# Minibinder mutations against a betaproteobacterial SmpA/OmlA lipoprotein

The target is a SmpA/OmlA domain-containing lipoprotein from Betaproteobacteria.

Target sequence: MDASSTRPRAGWAYALLAATVLAGCAGPVTPGMPMAQALAERGAPAVRVNLPAGGERAIYSNTFGQFNRVIESDAAGKVVRSYNSLTDDAFAQIRIGQWTQQDVRDAFGRPAETTVVGFAEKRARVWSYRYRQDGVWNSLMHIHFGEDGRVTEFYPGPDQLFEPKESNK

Starting binder sequence: QSPKELEKLYEKAIKRINDLFKIMKRLGGVDESIVKKYKKYLKEAKELKEKGGSLKEQRKTQIGFYDVFVAYLAQ

Modelled complex:
């Protein structure tokens, strides 16, 4: 009679429940906490980059969300700040002619929408970031890139996804 | 939607129209047709501010000028 191997341990059942709770209820991100803990609670970020000072940046976002969560660590792997980068002030840091598509992705994460506008030499690739402009407007920040992959222009426009459907166009 | 908050929204709506017009001027300039449309929508936004128009009316005006802007980009 060997009954020791047939019963799941209480710890395993508790670990499954705890994992489910943690996945649905990631805790706050606070300065000084381990970066590894913040990432484990949230899963794989959309963007993860090394910072020049030796830390890293992770960006969590949702295609339909107007906010992201940027988490930055120092070289010791400790969180130093956490913020939403989808803001007018953050977009104003874009430098036309200097920022590349990679710089934009590293700052704001995966765009909510991508498209191409214009014809011939006026063609531009456009990345659009969903955000709450001025605290009141459901908006997309449209960022245009030239053939060299550098920002040529950026500006907000209305976000039709978040508008009541009063009529067809 | 306090009266003060509504006033700020009217002002921001007018600013957005002006900002988009400035972008068109920077990108390649504007012709008389675009200037006429800009003046039309700017007037609408200002009239909505004066009469205290609804946020729905203000967004409709914003979408109208944004459609002009998108068409400008496509040419």
């Amino acid at each position: 009679m060997d009954a020791s191997s047939t019963r799941p341990r209480a710890g395993w059942a508790y670990a499954l429940l705890a994992a489910t709770v943690l996945a649905g209820c990631a805790g706050p991100v606070t300065p000084g906490m381990p970066m590894a803990q913040a990432l484990a609670e949230r899963g794989a970020p959309a963007v993860r980059v090394n910072l020049p000072a030796g830390g890293e940046r992770a960006i969590y976002s949702n295609t339909f969300g107007q906010f992201n969560r940027v988490i930055e660590s120092d070289a010791a792997g400790k969180v130093v700040r956490s913020y939403n980068s989808l803001t007018d002030d953050a977009f104003a840091q874009i430098r036309i002619g200097q920022w590349t598509q990679q710089d934009v992705r590293d700052a704001f994460g995966r765009p909510a929408e991508t498209t191409v506008v214009g014809f011939a030499e006026k063609r531009a690739r456009v990345w659009s970031y969903r955000y709450r402009q001025d605290g009141v407007w459901n908006s997309l920040m449209h960022i245009h890139f030239g053939e060299d992959g550098r920002v040529t222009e950026f500006y907000p426009g209305p976000d039709q996804l978040f508008e009541p459907k009063e009529s067809n166009k | 939607q306090s009266p003060k908050e509504l006033e700020k929204l009217y002002e921001k709506a007018i600013k957005r129209i002006n900002d988009l017009f400035k972008i068109m001027k920077r990108l390649g300039g504007v012709d008389e047709s675009i200037v006429k449309k800009y003046k039309k929508y700017l007037k609408e936004a200002k009239e909505l501010k004066e009469k205290g128009g609804s946020l729905k009316e203000q967004r409709k005006t914003q979408i109208g000028f944004y459609d002009v802007f998108v068409a400008y980009l496509a040419q």

The site lies mainly on β-strands and offers aromatic side chains (Trp137, His142, His144, Tyr155), a Gly157–Pro158 surface and several acidic residues (Asp134, Glu153, Glu163). The 75-residue minibinder meets it with helices 1 and 3. All mutations are in the binder, and every residue numbered above 75 belongs to the target. Each round modifies the best design so far, called the template. All structures are modeled, so every effect on binding is a prediction, not a measurement.

## 1. Tyr66Arg

Tyr66Arg, in helix 3, leaves predicted affinity about the same, and the template stands. The tyrosine hydrogen-bonds to target His142 and rests on Gly157 and Pro158, whereas arginine lies against Pro158 and Gln160. The binder shifts, gaining packing on Tyr155 and Pro158 but losing the Arg59–Glu163 salt bridge, changes that may offset each other.

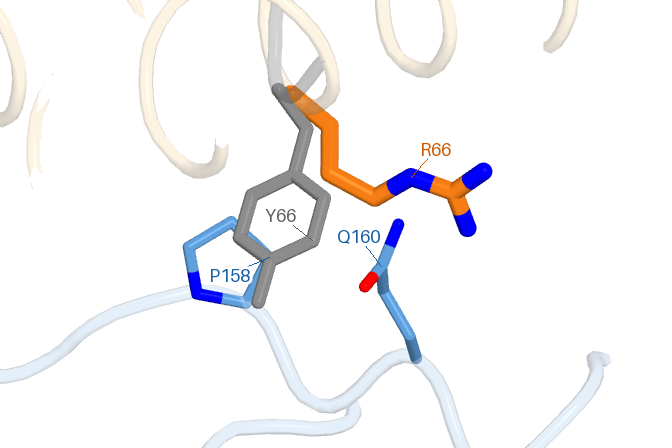
Tyr66Arg near Pro158 and Gln160, with the old binder laid onto the new pose (old side chain gray, new orange, target residues blue). Dashes in these pictures mark polar contacts in a single prediction; the text follows the consensus of the predictions, so the two can differ.

## 2. Arg16Asn, Gln62Ser, Tyr66Phe

With Arg16Asn in helix 1 and Gln62Ser and Tyr66Phe in helix 3, predicted affinity decreases. The variant cannot be placed reliably, so its contacts are unknown. In the template, Arg16 hydrogen-bonds to Gln133 and leans on Trp137, Tyr66 bonds to His142, and Gln62 has no lasting contact. The cause cannot be assigned to one mutation.

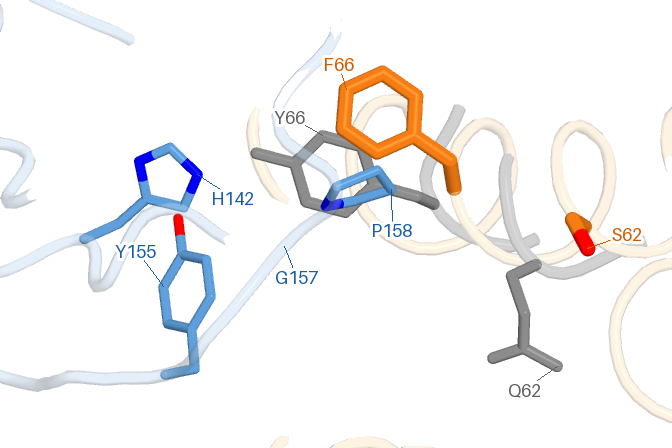
Tyr66Phe and Gln62Ser overlaid on the earlier pose, with His142, Tyr155, Gly157 and Pro158.

## 3. Lys12Glu, Arg26Gln, Tyr66Glu

Combining Lys12Glu and Arg26Gln in helix 1 with Tyr66Glu is expected to hurt, and the binding mode becomes uncertain. Lys12 lies against Asp134, Arg26 pairs with Glu153, and Tyr66 covers Gly157 and Pro158. Together the mutations make the binder more negative, which plausibly suits this acidic site poorly.

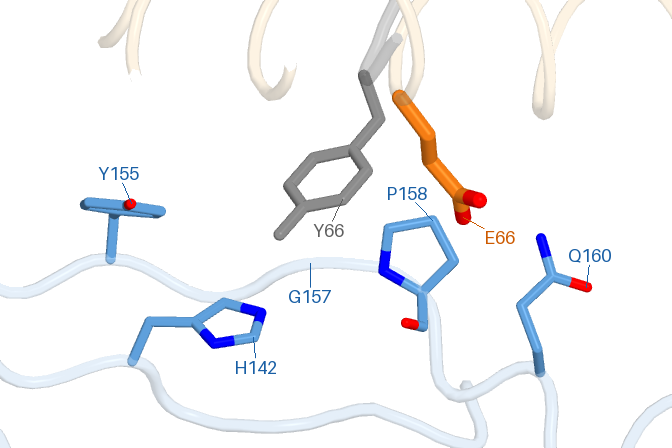
Tyr66Glu overlaid on the earlier pose, near His142, Tyr155, Pro158 and Gln160.

## 4. Lys12Ala, Ile63Pro, Tyr66Phe

Computed binding goes down with Lys12Ala, Ile63Pro and Tyr66Phe, and no dependable pose emerges. The mutations remove the lysine beside Asp134, the isoleucine on Pro158 and the hydroxyl at position 66. Proline lacks a backbone NH and could distort helix 3, although its effect is not isolated.

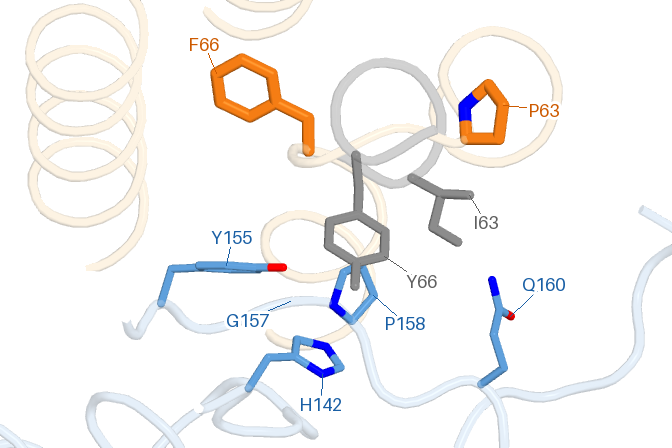
Tyr66Phe and Ile63Pro overlaid on the earlier pose, near His142, Tyr155, Gly157 and Pro158.

## 5. Lys12Tyr, Leu20Glu, Leu73Asn

Lys12Tyr, Leu20Glu and Leu73Asn are jointly disfavored by the calculation, which leaves the binder's placement unresolved. Leu20 in helix 1 and Leu73 in helix 3 both touch Tyr155 in the template. Polar replacements probably cover that ring less well, and losing the positive charge beside Asp134 may also contribute.

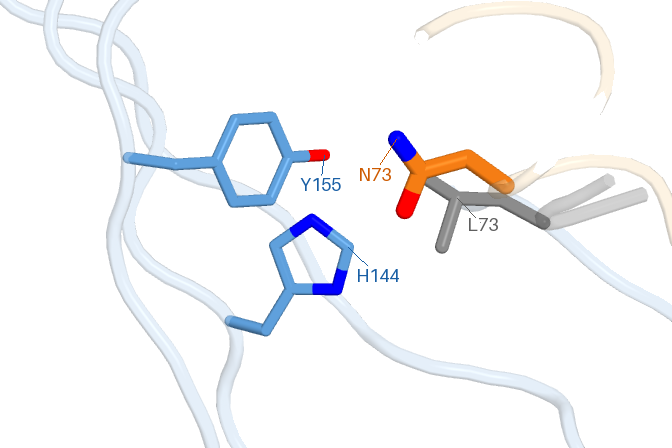
Leu73Asn overlaid on the earlier pose, beside His144 and Tyr155.

## 6. Arg59Pro

Predicted affinity falls with Arg59Pro, in helix 3. The arginine lies against Trp137 and forms a salt bridge with Glu163, while the variant has no trustworthy pose. Proline offers neither the reach nor the charge and may also bend the helix.

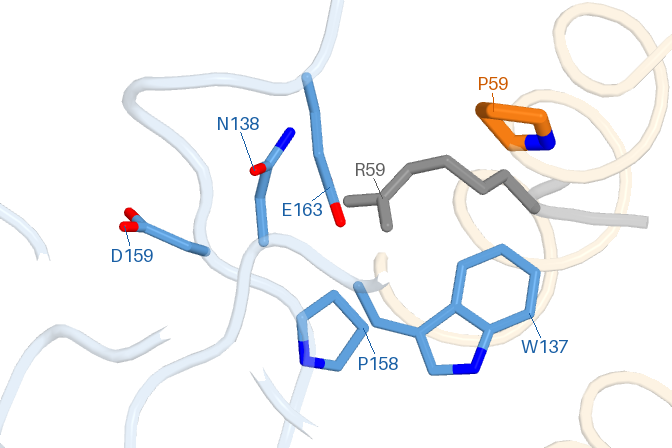
Arg59Pro with Trp137, Asn138, Pro158 and Glu163.

## 7. Leu73Met

Leu73Met, near the end of helix 3, makes little difference to computed binding and is not kept. Leucine sits against His144 and Tyr155, which methionine only grazes. Close packing here therefore seems dispensable, at least while the side chain stays nonpolar.

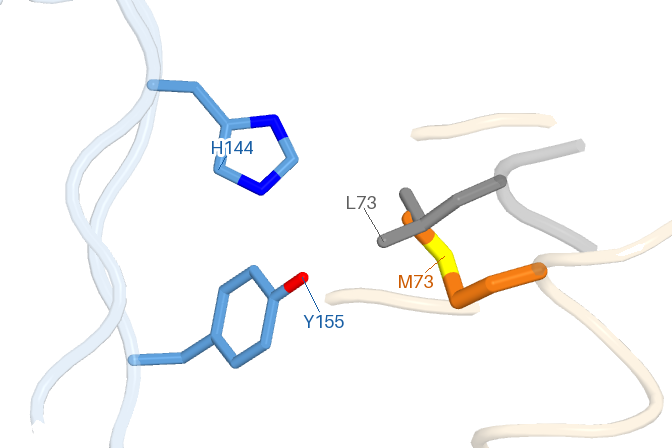
Leu73Met beside His144 and Tyr155.

## 8. Tyr66Phe

With Tyr66Phe alone, predicted affinity rises sharply, and this variant becomes the template. The ring gives up its contact and hydrogen bond with His142, stays on Gly157 and Pro158, and now meets Tyr155. Binder Leu55 also comes to rest on Trp137.

Removing the hydroxyl may let the ring settle better on a largely nonpolar patch. The losses in rounds 2 and 4, which included this mutation, thus probably arise from its companions.

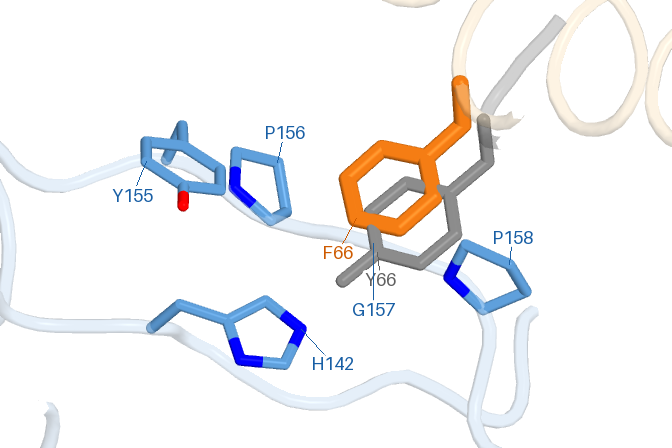
Tyr66Phe among His142, Tyr155, Pro156, Gly157 and Pro158.

## 9. Leu9Lys

Leu9Lys, early in helix 1, is expected to hurt substantially. Leucine contacts Asp134 and Val136, whereas the lysine variant finds no reliable placement. Despite the nearby aspartate, this position appears to need nonpolar packing more than a positive charge.

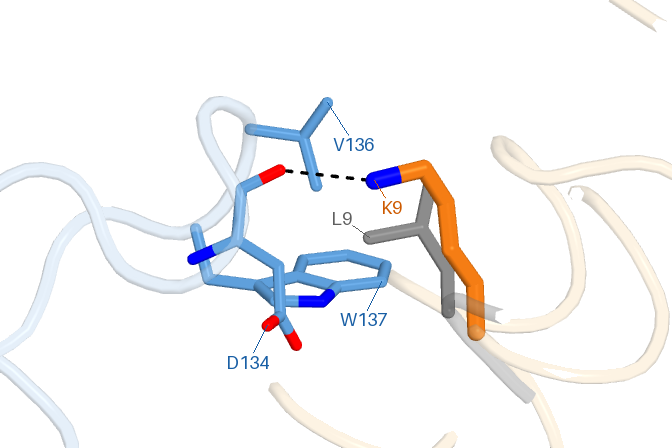
Leu9Lys near Asp134, Val136 and Trp137.

## 10. Leu55Glu

Computed binding goes down steeply with Leu55Glu, in helix 3. Leucine covers Val136 and Trp137, but glutamate keeps no consistent target contact. A carboxylate is costly to remove from water and is probably a poor partner for these hydrophobic side chains.

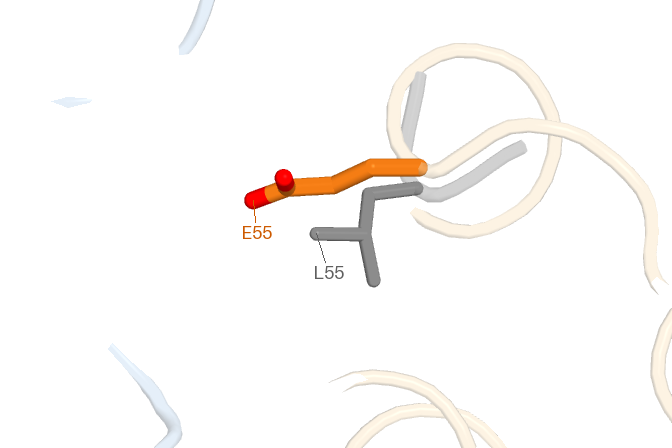
Leu55Glu, with the old binder laid onto the new pose.

## 11. Leu20Val

Leu20Val, in helix 1, increases predicted affinity and is carried forward. The shorter side chain loses leucine's contact with Tyr155. Elsewhere, Arg59 gains hydrogen bonds to Gln133 and Ser139 while leaving Pro158, and Leu9 leaves Asp134. The benefit may therefore be indirect, coming from a small adjustment around Arg59.

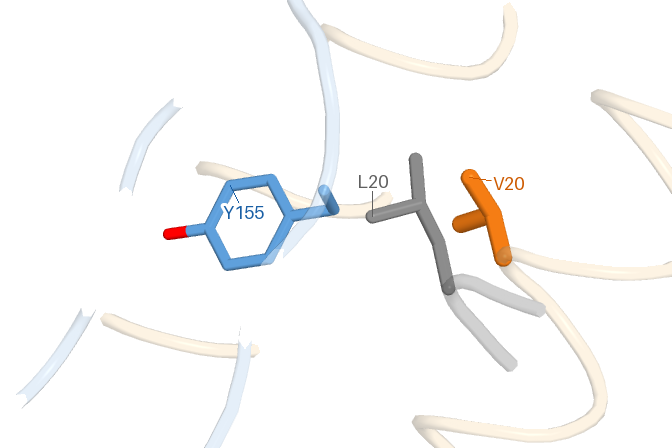
Leu20Val beside Tyr155.

## 12. Tyr10Phe

Predicted affinity is essentially unchanged by Tyr10Phe, in helix 1, so the template is retained. Neither ring engages the target consistently, which may explain why the hydroxyl matters little. Binder Arg16 gains a contact with Gln133 without evident benefit.

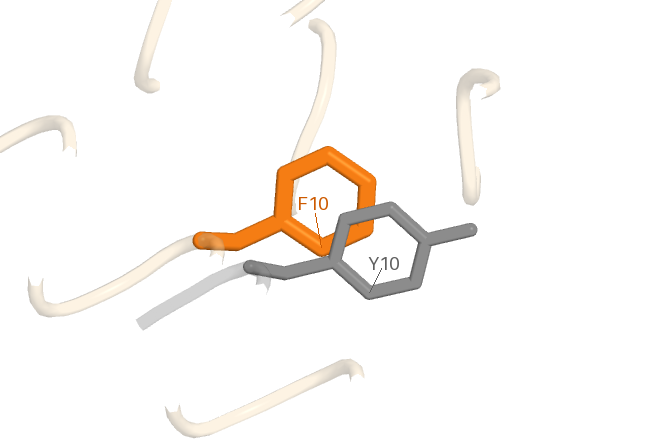
Tyr10Phe, with no target residue close enough to be drawn.

## 13. Leu55Ile, Arg59Phe, Gln62Leu

The helix 3 mutations Leu55Ile, Arg59Phe and Gln62Leu are strongly disfavored by the calculation. Arg59 hydrogen-bonds to Gln133, Ser139 and the Asn138 backbone and pairs with Glu163, while phenylalanine merely rests on Pro158 and Glu163. Leu62 packs more closely on Trp137 than glutamine does, but Ile55 only brushes it.

The binder shifts, bringing Leu9, Lys12 and Ala13 onto Trp137 and breaking Arg16's salt bridges with Asp88 and Asp134. The added packing apparently cannot replace the lost polar interactions, though no mutation is isolated.

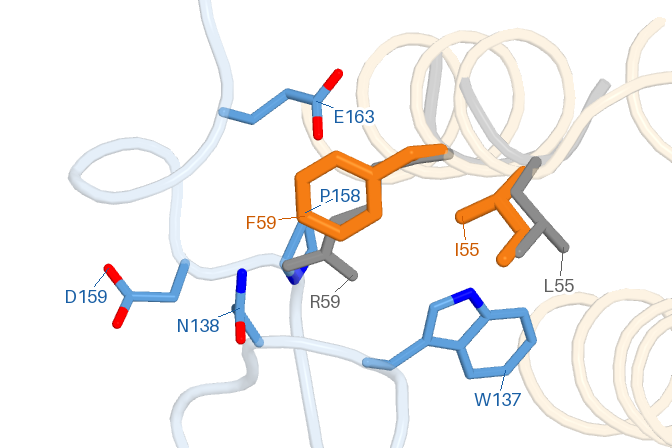
Arg59Phe and Leu55Ile near Trp137, Asn138, Pro158 and Glu163, with the old binder laid onto the new pose.

## 14. Leu55Phe, Phe66Ala, Phe69Trp

Predicted affinity falls markedly with Leu55Phe, Phe66Ala and Phe69Trp, all in helix 3. The binder adopts a different pose, in which position 55 loses Trp137 and Ala66 retains only Pro158. Trp69 extends from Tyr155 onto Gly157 and Pro158, the patch that Phe66 covers in the template. Moving aromatic bulk along the helix evidently does not compensate in this combination.

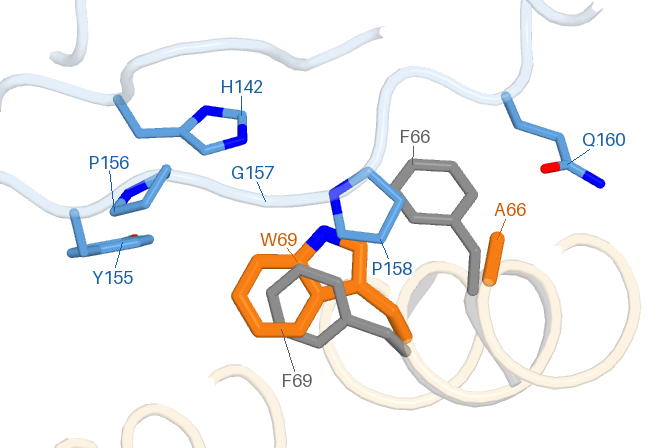
Phe66Ala and Phe69Trp near Tyr155, Gly157 and Pro158, with the old binder laid onto the new pose.

## 15. Ile34Val

Ile34Val, in helix 2, produces a large decrease in predicted affinity and leaves the pose uncertain. Ile34 has no regular contact with the target, so the interface does not explain the result. A change in the binder's internal packing is one possibility.

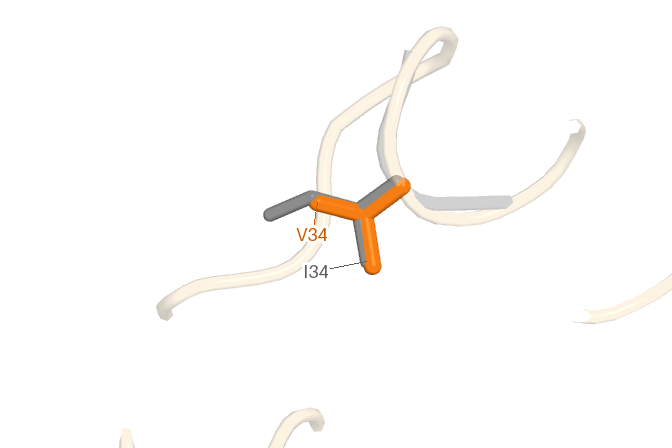
Ile34Val overlaid on the earlier pose, with no target residue close enough to be drawn.

## 16. Leu55Ala

Leu55Ala is expected to hurt. Alanine still touches Trp137, but its methyl group presumably buries less of the indole than leucine does. Together with round 10, this suggests that position 55 needs both hydrophobicity and sufficient size.

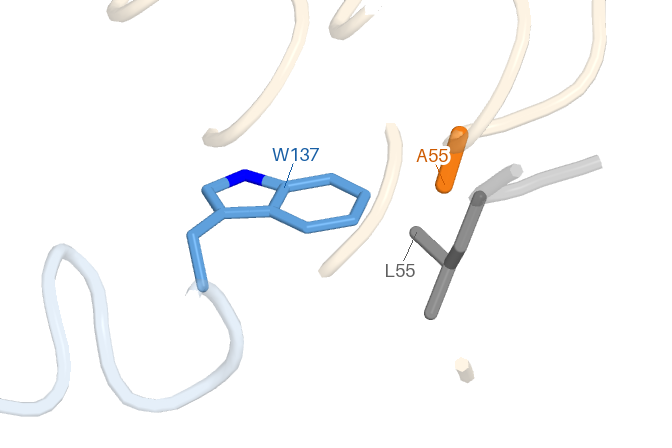
Leu55Ala beside Trp137.

## 17. Lys12Arg, Gln58Lys, Arg59Thr

With Lys12Arg, Gln58Lys and Arg59Thr, computed binding goes down sharply, and no pose is well defined. Position 12 keeps the charge that faces Asp134, and Gln58 has only a glancing contact with Trp137 to lose. The likeliest cause is thus threonine's inability to span Arg59's partners, from Gln133 to Glu163, although the mutations are not separated.

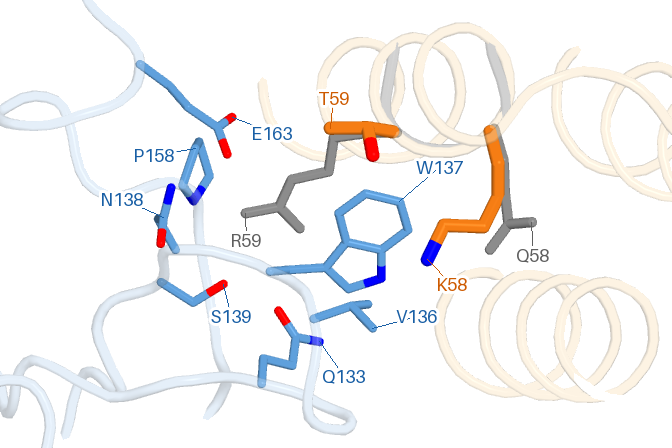
Arg59Thr and Gln58Lys overlaid on the earlier pose, near Gln133, Trp137, Ser139 and Glu163.

## 18. Val20Leu, Ile34Val, Gln58Met

Val20Leu, Ile34Val and Gln58Met, one in each helix, are favored by the calculation and are kept. Leu20 regains Tyr155, Val34 remains off the interface, and Met58 loses glutamine's faint contact with Trp137.

The gain is notable because Ile34Val alone is strongly disfavored and Val20Leu reverses an earlier improvement. These positions may depend on each other, but the contacts do not show how, and no single mutation can be credited.

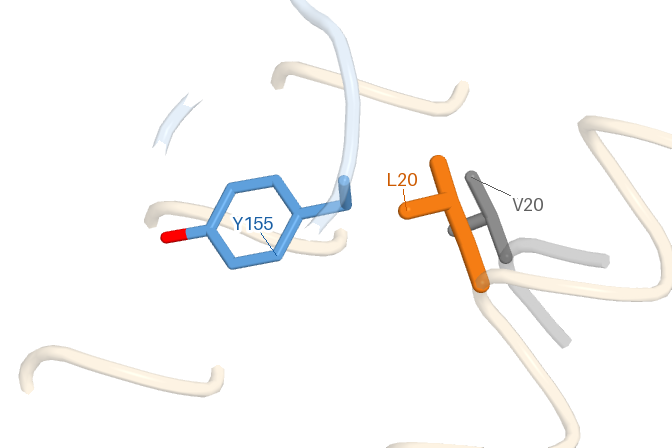
Val20Leu beside Tyr155.

## The best design and what the target wants

The round 18 variant is the best overall, with predicted affinity far above that of the starting binder and a confidently modeled interface. It carries Ile34Val, Gln58Met and Tyr66Phe.

Final binder sequence: QSPKELEKLYEKAIKRINDLFKIMKRLGGVDESVVKKYKKYLKEAKELKEKGGSLKEMRKTQIGFFDVFVAYLAQ

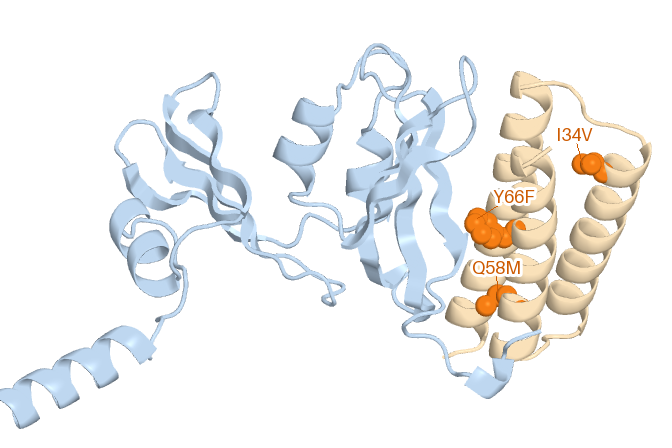
The final complex, with the target pale blue, the binder pale orange and side chains that differ from the start as orange spheres.

The predictions favor nonpolar cover for two target patches. On Tyr155, Gly157 and Pro158, the clearest preference is phenylalanine at binder position 66, supported by Leu20, Ile23, Ile63, Phe69 and Leu73. Position 73 tolerates methionine, and the choice between leucine and valine at 20 appears to depend on context. On Val136 and Trp137, the predictions favor leucine at positions 9 and 55.

Around these patches, the favored designs keep long, positive side chains. Arg59 lies on Trp137 and links the Asn138 backbone, Ser139 and Glu163, and every variant that replaces it is disfavored. Arg16 pairs with Asp88 and Asp134, Arg26 pairs with Glu153, and Lys12 rests on Asp134, although these residues are mutated only in combinations.

The calculations argue against lysine at 9, glutamate or alanine at 55, proline in helix 3, and a more negative binding face. They also favor giving up the His142 hydrogen bond for better ring packing at 66, and caution against assuming that a position off the interface, such as 34, can be changed freely.